Side chains at the interface of an antibody and an archaeal Lrp-family regulator

Our target is an archaeal DNA-binding transcriptional regulator of the Lrp family, or possibly one domain of it. The site spans a helix, a loop and neighbouring strands.

Target sequence: MSVGFVLINVTPGKERDVFDLLLKEPDIPEIYPLFGEYDLIAKVMVKDFDQLSDIVFNRIRKINGVTDTKTLTGGKF

Starting antibody variable domains: VH: QVQLVQSGAEVKKPGSSVKVSCKASGGIFSLSDIHWVRQAPGQGLEWIGRIFVLYDSTNYNQKFKGRATITADKSTSTAYMELSSLRSEDTAVYYCARAEIFGWGILSYWGQGTLVTVSS VL: QIQLTQSPSSLSASVGDRVTITCSASSSVSFFYWYQQKPGKAPKAWIYYASNLQSGVPSRFSGSGSGTDYTLTISSLQPEDFATYYCQQRDGIDLTFGGGTKVEIK

Predicted complex (target, then binder):
Amino acid sequence: MSVGFVLINVTPGKERDVFDLLLKEPDIPEIYPLFGEYDLIAKVMVKDFDQLSDIVFNRIRKINGVTDTKTLTGGKF
Amino acid sequence: QVQLVQSGAEVKKPGSSVKVSCKASGGIFSLSDIHWVRQAPGQGLEWIGRIFVLYDSTNYNQKFKGRATITADKSTSTAYMELSSLRSEDTAVYYCARAEIFGWGILSYWGQGTLVTVSS
Amino acid sequence: QIQLTQSPSSLSASVGDRVTITCSASSSVSFFYWYQQKPGKAPKAWIYYASNLQSGVPSRFSGSGSGTDYTLTISSLQPEDFATYYCQQRDGIDLTFGGGTKVEIK
Repeated sequence: MSVGFVLINVTPGKERDVFDLLLKEPDIPEIYPLFGEYDLIAKVMVKDFDQLSDIVFNRIRKINGVTDTKTLTGGKF
Repeated sequence: QVQLVQSGAEVKKPGSSVKVSCKASGGIFSLSDIHWVRQAPGQGLEWIGRIFVLYDSTNYNQKFKGRATITADKSTSTAYMELSSLRSEDTAVYYCARAEIFGWGILSYWGQGTLVTVSS
Repeated sequence: QIQLTQSPSSLSASVGDRVTITCSASSSVSFFYWYQQKPGKAPKAWIYYASNLQSGVPSRFSGSGSGTDYTLTISSLQPEDFATYYCQQRDGIDLTFGGGTKVEIK
């Protein structure tokens, strides 16, 4: 198992709705509010980069209110 | 250092409501993920629900949905759990606890517990 | 709602014994935790993500498991380990505890 971090921006006023949907994700054990360029950071536990990419594009970015994401990894999977 | 101090013991009649308070100190209250857990005498732990204060984001154990209401007051750094339509089986120690990680972290900081007794 | 069944409900063992407590989920769970509780006190966070010890937990404790079946093991039971141990799971917004396992020292 590997870890990816995803920085998430949210439409103003949708912060609660996005946070609540991220809480339902089985692969996201940790979500932190941020004060700065991004609104949230999520820790994503995955087996490989393909799974991380799938979660980002097909789960996180599909949430109504997510405007932008940036994926951070600790290097190679 | 995170500390959670709860309101005192209460004795209630069936059909009434109780509101237990949990005053937090240490850390930033708006970033608190406060959970409520009860324990009937001689029995196990039962999750009631939680609130993440910043977003007023709440979730409830389905068993208590409709009877439990969890709120927070930022001006006093206090979370509340109200349980309505009380019955004798609601007799328990009620704990508030703060998750270490936002959302679903392990419950690392616990209040001292509040005994609520429901009897006629 | 996912149900957690702990086994045994209670046990007695001697100092130095190896003790194993099991927790079985009715369906696969995402995240799994253990708590220790002594009489008259609030529970203490003990093990997170199935196998990671909280700070200050003695190394004689270990946790393992995935999917539906989880264990907590005490490799050499000590008198201070007398307590009730609770498993807890999280899956989405579903959070439940097991019924507890009371460990008594002979």

Antibody residues are marked heavy or light and numbered sequentially along each chain; unmarked residues belong to the target. Every structure and binding outcome here is computed, not measured.

At the start, heavy Phe52 and heavy Tyr55 lie against Phe19, heavy Phe102 meets Tyr32, and light Phe31 covers the loop around Pro26. We compare each design with the parent sequence, meaning the best so far.

Would heavy tryptophan 104 to aspartate, with light phenylalanine 31 to asparagine, be a step backward?

Prediction: Yes, binding worsens greatly. In the parent sequence, the tryptophan rests on Leu23 and the phenylalanine on Pro26, Ile28 and Pro29. With small polar groups replacing both rings, the antibody cannot be placed reliably, and we cannot blame either mutation separately.

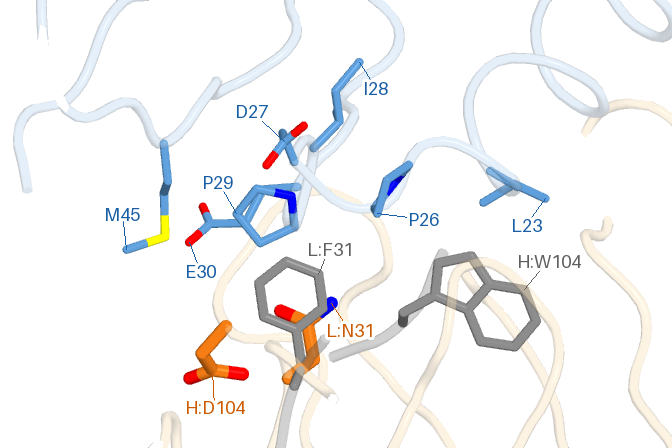
Light phenylalanine 31 to asparagine and heavy tryptophan 104 to aspartate, overlaid on the parent pose, with old side chains gray, new ones orange and target residues, including Leu23 and Pro29, blue. Here and below, any dashes link polar atoms that lie close in one sampled model; the text counts only contacts that most of the models share.

Could light arginine 90 to asparagine cost the binder some of its grip?

Prediction: Yes, the grip loosens sharply. The arginine hydrogen-bonds to the backbone of Leu23. Asparagine may be too short to reach, though this design yields no dependable structure to check.

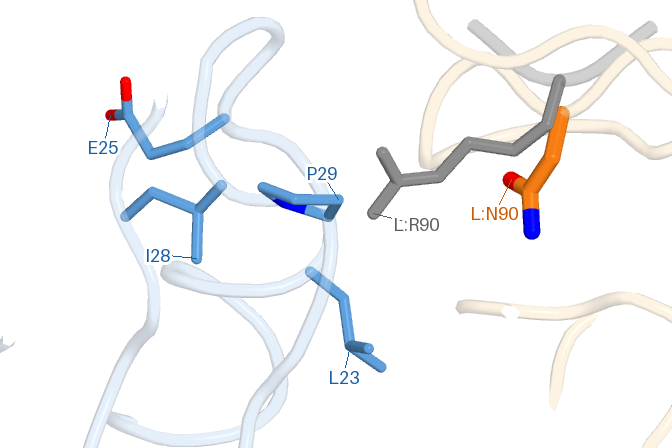
Light arginine 90 to asparagine, overlaid on the parent pose near Leu23 and Pro29.

Is heavy tyrosine 55 to phenylalanine, with light arginine 90 to proline, worth making?

Prediction: Probably not; binding falls steeply. The tyrosine lies against Glu15, Arg16, Phe19 and Leu40, and the new arrangement is uncertain. Proline cannot supply the arginine's hydrogen bond, which could explain the loss whether or not the tyrosine hydroxyl matters.

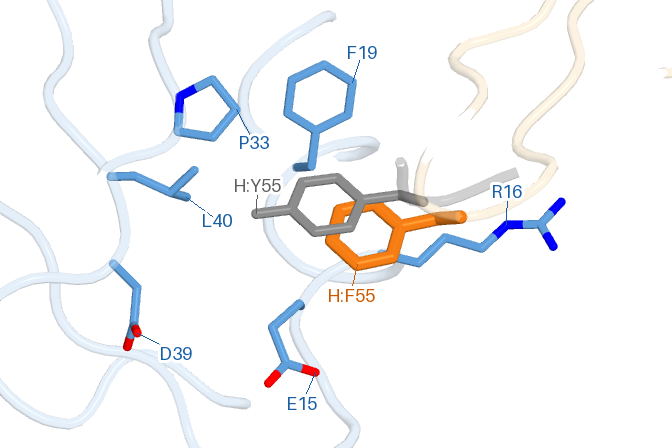
Heavy tyrosine 55 to phenylalanine, overlaid on the parent pose near Glu15, Arg16 and Phe19.

Does light tyrosine 49 to proline improve binding, or is it a liability?

Prediction: It is a liability. The tyrosine touches Pro29 and hydrogen-bonds to Glu30. Proline lacks its reach and may distort the backbone, but no trustworthy pose emerges.

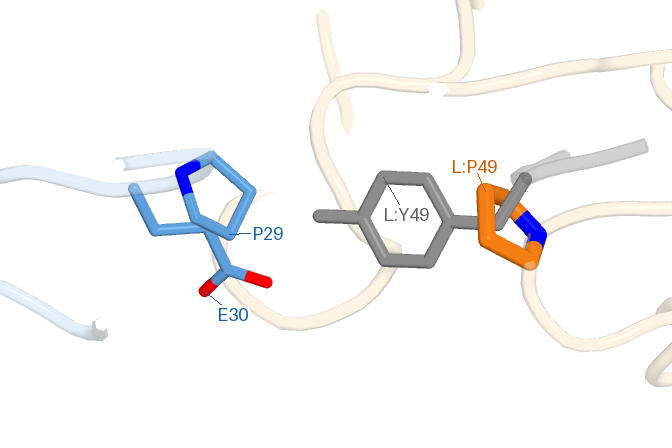
Light tyrosine 49 to proline, beside Pro29 and Glu30.

Is heavy arginine 50 to methionine affinity-enhancing, affinity-reducing or neutral?

Prediction: Strongly affinity-reducing. The arginine only grazes Phe19 and Leu23, and the methionine design has no reliable placement, so contacts do not explain this loss. The start remains our parent sequence.

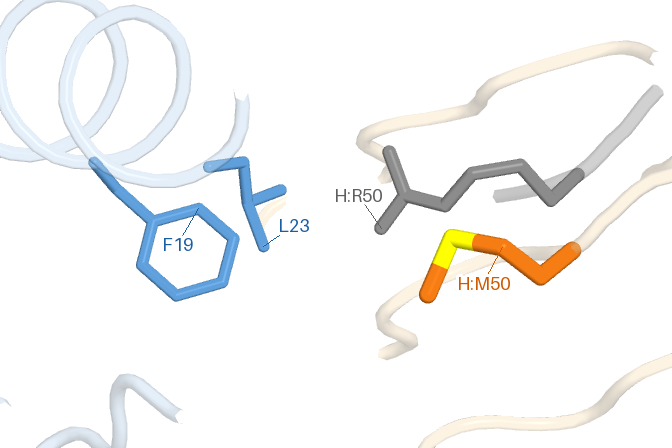
Heavy arginine 50 to methionine, beside Phe19 and Leu23.

Would heavy tryptophan 104 to asparagine, with light leucine 95 to tryptophan, set the binder back?

Prediction: No, it is a large step forward. Heavy position 104 trades packing on Leu23 for a backbone hydrogen bond with Glu30 and a hydrogen bond to Lys43. Light Trp95 brushes Leu23, whereas the leucine has no steady contact. A neutral amide may suit this charged patch, but neither mutation is tested alone. Both enter the parent sequence.

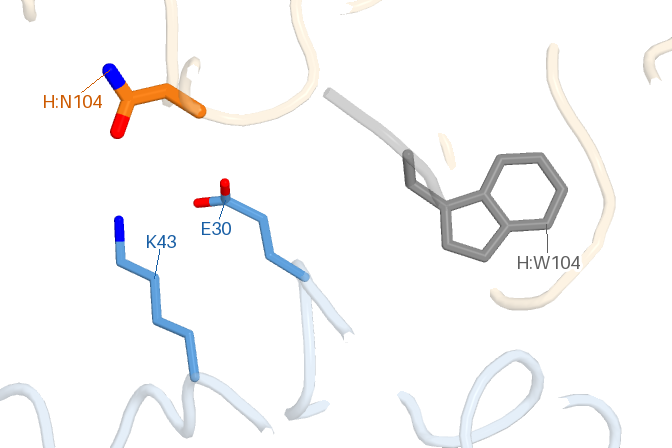
Heavy tryptophan 104 to asparagine near Glu30 and Lys43, with the old binder overlaid on the new pose.

Could heavy phenylalanine 102 to methionine loosen the hold on the target?

Prediction: Yes, greatly. Methionine keeps the backbone hydrogen bond with Tyr32 and the packing against Tyr32 and Ile41, so local contacts explain little. Elsewhere, the light chain gains contacts with Met45 and Pro29, but heavy Asn104 loses its bond to Lys43. Perhaps the rigid ring steadies this heavy-chain loop.

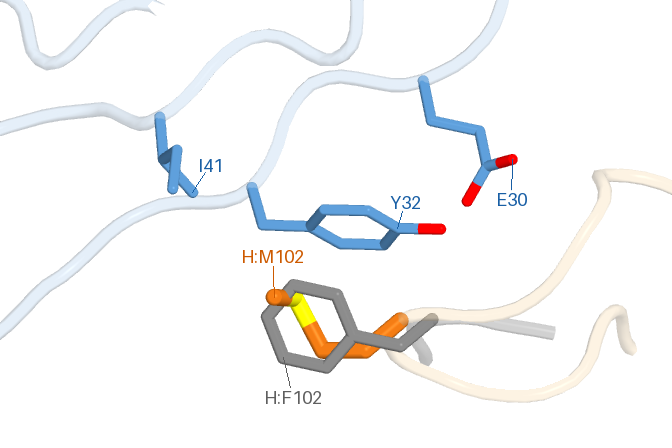
Heavy phenylalanine 102 to methionine, beside Glu30, Tyr32 and Ile41.

How about heavy isoleucine 101 to glycine: is it worth it?

Prediction: Probably not; binding falls. Isoleucine sits against Tyr32, which glycine hardly reaches, and heavy Asn104 loses its bonds to Glu30 and Lys43. Less packing and a floppier loop are plausible causes.

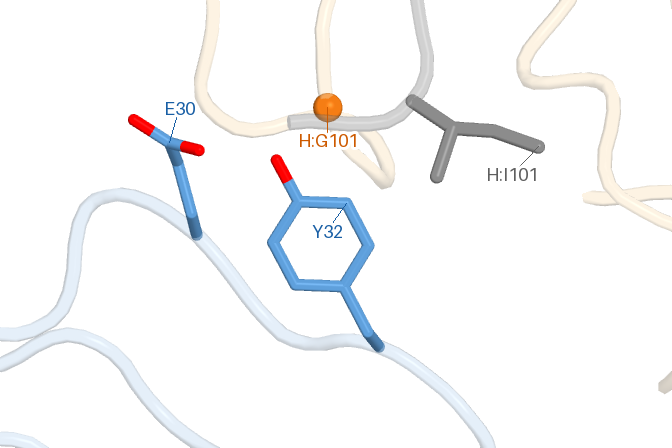
Heavy isoleucine 101 to glycine, beside Glu30 and Tyr32.

Does heavy leucine 54 to phenylalanine help binding or hurt it?

Prediction: It helps. Leucine contacts Pro33, while the larger ring reaches Phe35 too, probably covering more nonpolar surface. Heavy Phe52 also gains Tyr32 and heavy Phe102 gains Phe5, although light Tyr49 loses its bond to Glu30. This mutation is carried forward.

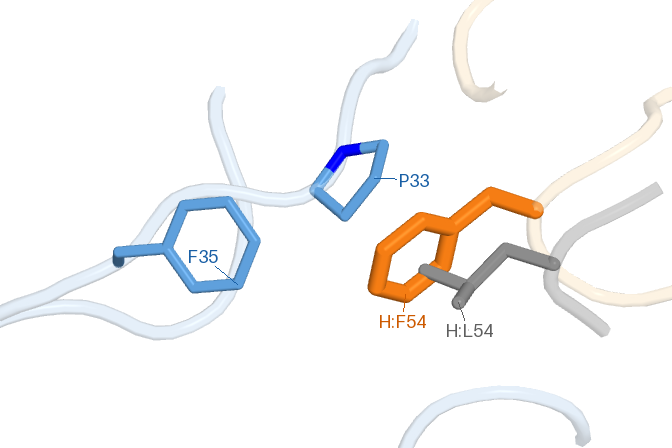
Heavy leucine 54 to phenylalanine, beside Pro33 and Phe35.

How would you categorise heavy glycine 105 to arginine: affinity-enhancing, affinity-reducing or neutral?

Prediction: Strongly affinity-reducing. Glycine just skims Glu30; arginine brushes Phe19, Leu23, Pro29 and Ile31. Light Ile93 gains Lys24, but heavy Leu31 leaves Pro33, heavy Phe52 leaves Tyr32, and heavy Tyr55 loses its backbone bond with Arg16. A bulky charge seems ill suited to these nonpolar surroundings.

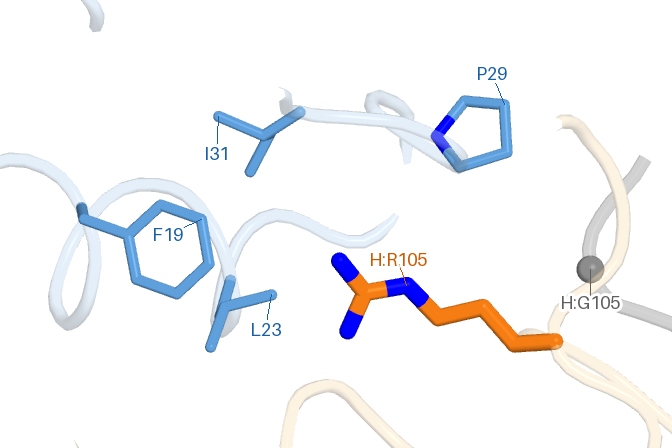
Heavy glycine 105 to arginine, among Phe19, Leu23, Pro29 and Ile31.

Would light aspartate 91 to tyrosine be a step backward?

Prediction: No, a step forward. Aspartate makes no lasting contact, whereas tyrosine settles against Pro26, plausibly because aromatic faces pair well with proline rings. Light Phe31 also picks up Met45, and light Ile93 picks up Lys24. This design becomes the parent sequence.

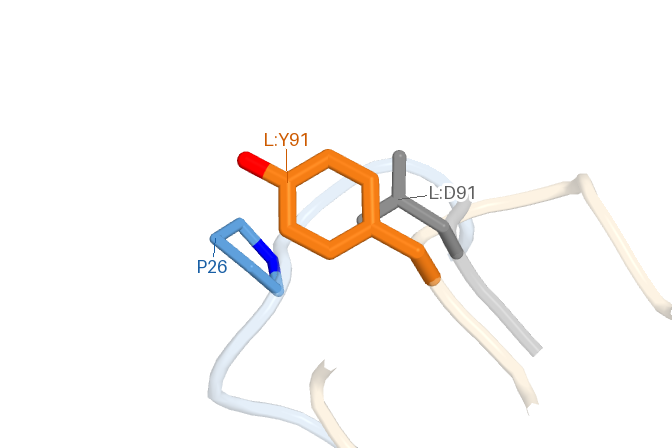
Light aspartate 91 to tyrosine, beside Pro26.

Could heavy tyrosine 55 to glutamate, with heavy isoleucine 101 to tyrosine, cost some grip?

Prediction: Yes, a great deal. Heavy Tyr55 nestles among Glu15, Arg16, Phe19, Pro33 and Leu40, and heavy Ile101 meets Tyr32. Glutamate may fit that partly greasy patch poorly, but with two mutations and no credible pose, the cause stays open.

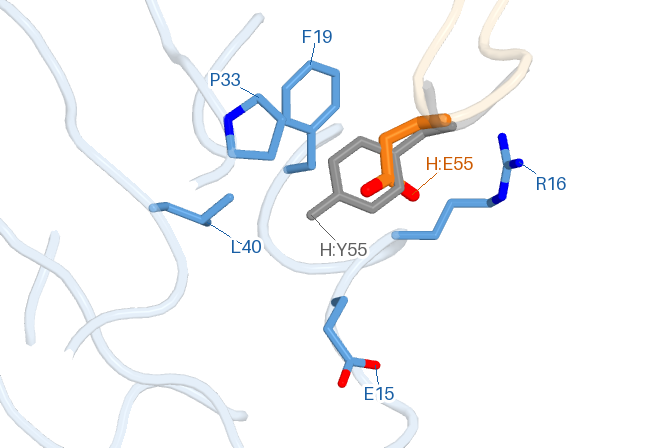
Heavy tyrosine 55 to glutamate, among Glu15, Arg16, Phe19, Pro33 and Leu40.

Is heavy phenylalanine 102 to tyrosine worthwhile?

Prediction: Probably not; binding weakens. Tyrosine retains the contacts with Tyr32 but gives up Phe5, Ile41 and the backbone bond with Glu30, while heavy Arg50 gains Leu23. The added hydroxyl may be unwelcome beside Phe5 and Ile41.

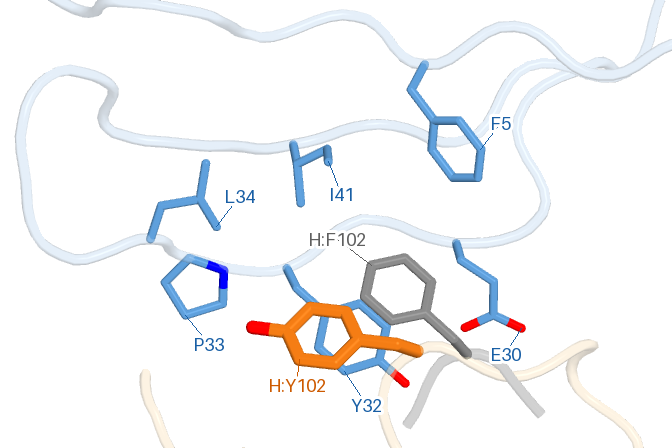
Heavy phenylalanine 102 to tyrosine, near Phe5, Glu30, Tyr32 and Ile41.

Is heavy isoleucine 101 to aspartate an improvement or a liability?

Prediction: A serious liability. Packing against Tyr32 dwindles to a faint touch. Heavy Phe52 also loses Tyr32, and heavy Phe102 loses Phe5 and its bond with Glu30. As with glycine, missing nonpolar bulk seems responsible, perhaps compounded here by charge.

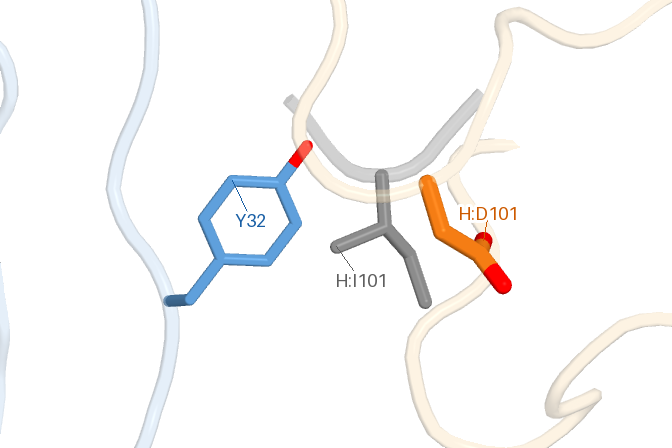
Heavy isoleucine 101 to aspartate, beside Tyr32.

Does heavy glycine 103 to asparagine count as affinity-enhancing, affinity-reducing or neutral?

Prediction: About neutral. Both residues make a backbone hydrogen bond with Glu30, which apparently does not depend on this change of side chain. The parent sequence keeps glycine.

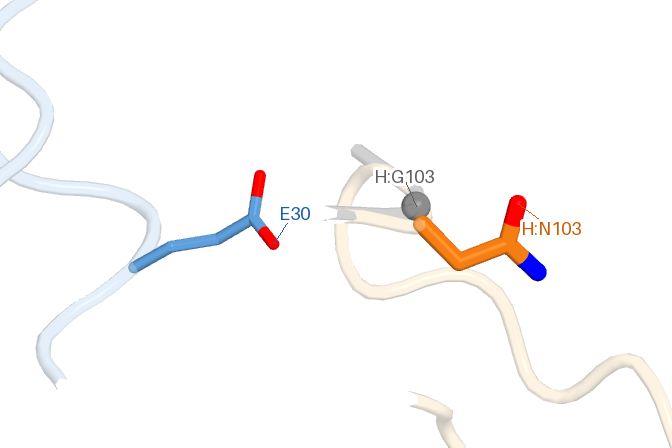
Heavy glycine 103 to asparagine, beside Glu30.

Would heavy phenylalanine 54 to leucine, with heavy phenylalanine 102 to methionine, be a step backward?

Prediction: Yes, a large one. Leucine keeps Pro33 but loses Phe35; methionine keeps Tyr32 and Ile41 but loses Phe5. Heavy positions 102, 103 and 104 all lose backbone bonds with Glu30. This agrees with the single mutations, where phenylalanine is preferred at each position.

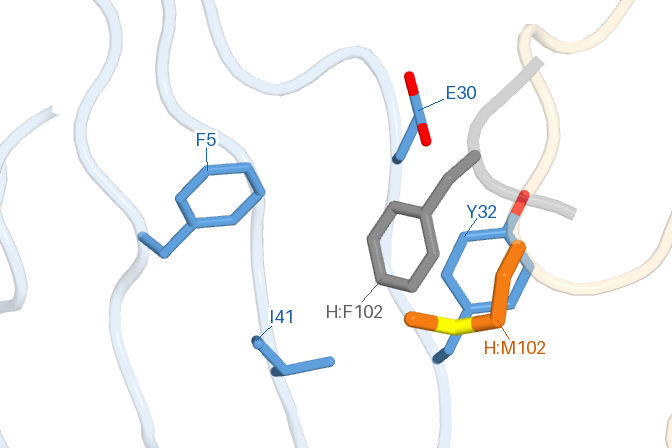
Heavy phenylalanine 102 to methionine, near Phe5, Glu30, Tyr32 and Ile41.

The best design overall carries heavy leucine 54 to phenylalanine, heavy tryptophan 104 to asparagine, light aspartate 91 to tyrosine and light leucine 95 to tryptophan. It is predicted to bind far better than the start, with a confidently modelled interface.

Its sequence: VH: QVQLVQSGAEVKKPGSSVKVSCKASGGIFSLSDIHWVRQAPGQGLEWIGRIFVFYDSTNYNQKFKGRATITADKSTSTAYMELSSLRSEDTAVYYCARAEIFGNGILSYWGQGTLVTVSS VL: QIQLTQSPSSLSASVGDRVTITCSASSSVSFFYWYQQKPGKAPKAWIYYASNLQSGVPSRFSGSGSGTDYTLTISSLQPEDFATYYCQQRYGIDWTFGGGTKVEIK

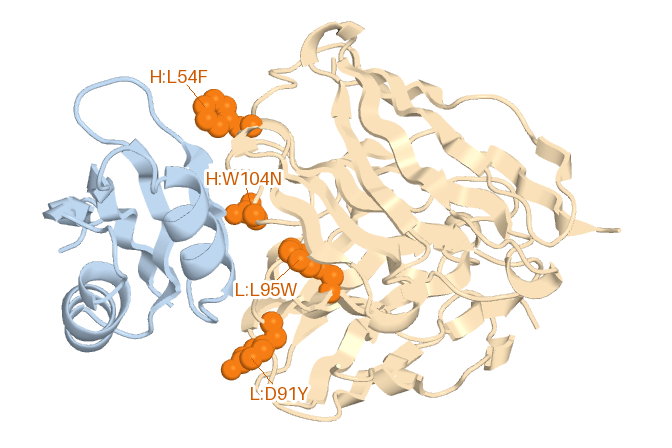
The whole final complex, with the target pale blue, the binder pale orange and side chains that differ from the start as orange spheres.

So what does this target want? The predictions favor nonpolar packing around Tyr32, Pro33 and Phe35, with phenylalanine at heavy 54 and 102 and isoleucine at heavy 101, while heavy Phe52 and heavy Tyr55 cover Phe19. They favor backbone hydrogen bonds from heavy 102 through 104 to Glu30, and heavy Asn104 bonding to Lys43, taken together with light Trp95. Around Pro26 and Pro29, they favor aromatic rings at light 31, 49 and 91, with light Arg90 reaching the target's backbone.

They disfavor replacing light Arg90 or heavy Arg50, proline at light 49, glycine or aspartate at heavy 101, methionine or even tyrosine at heavy 102, and a bulky charge in place of heavy Gly105.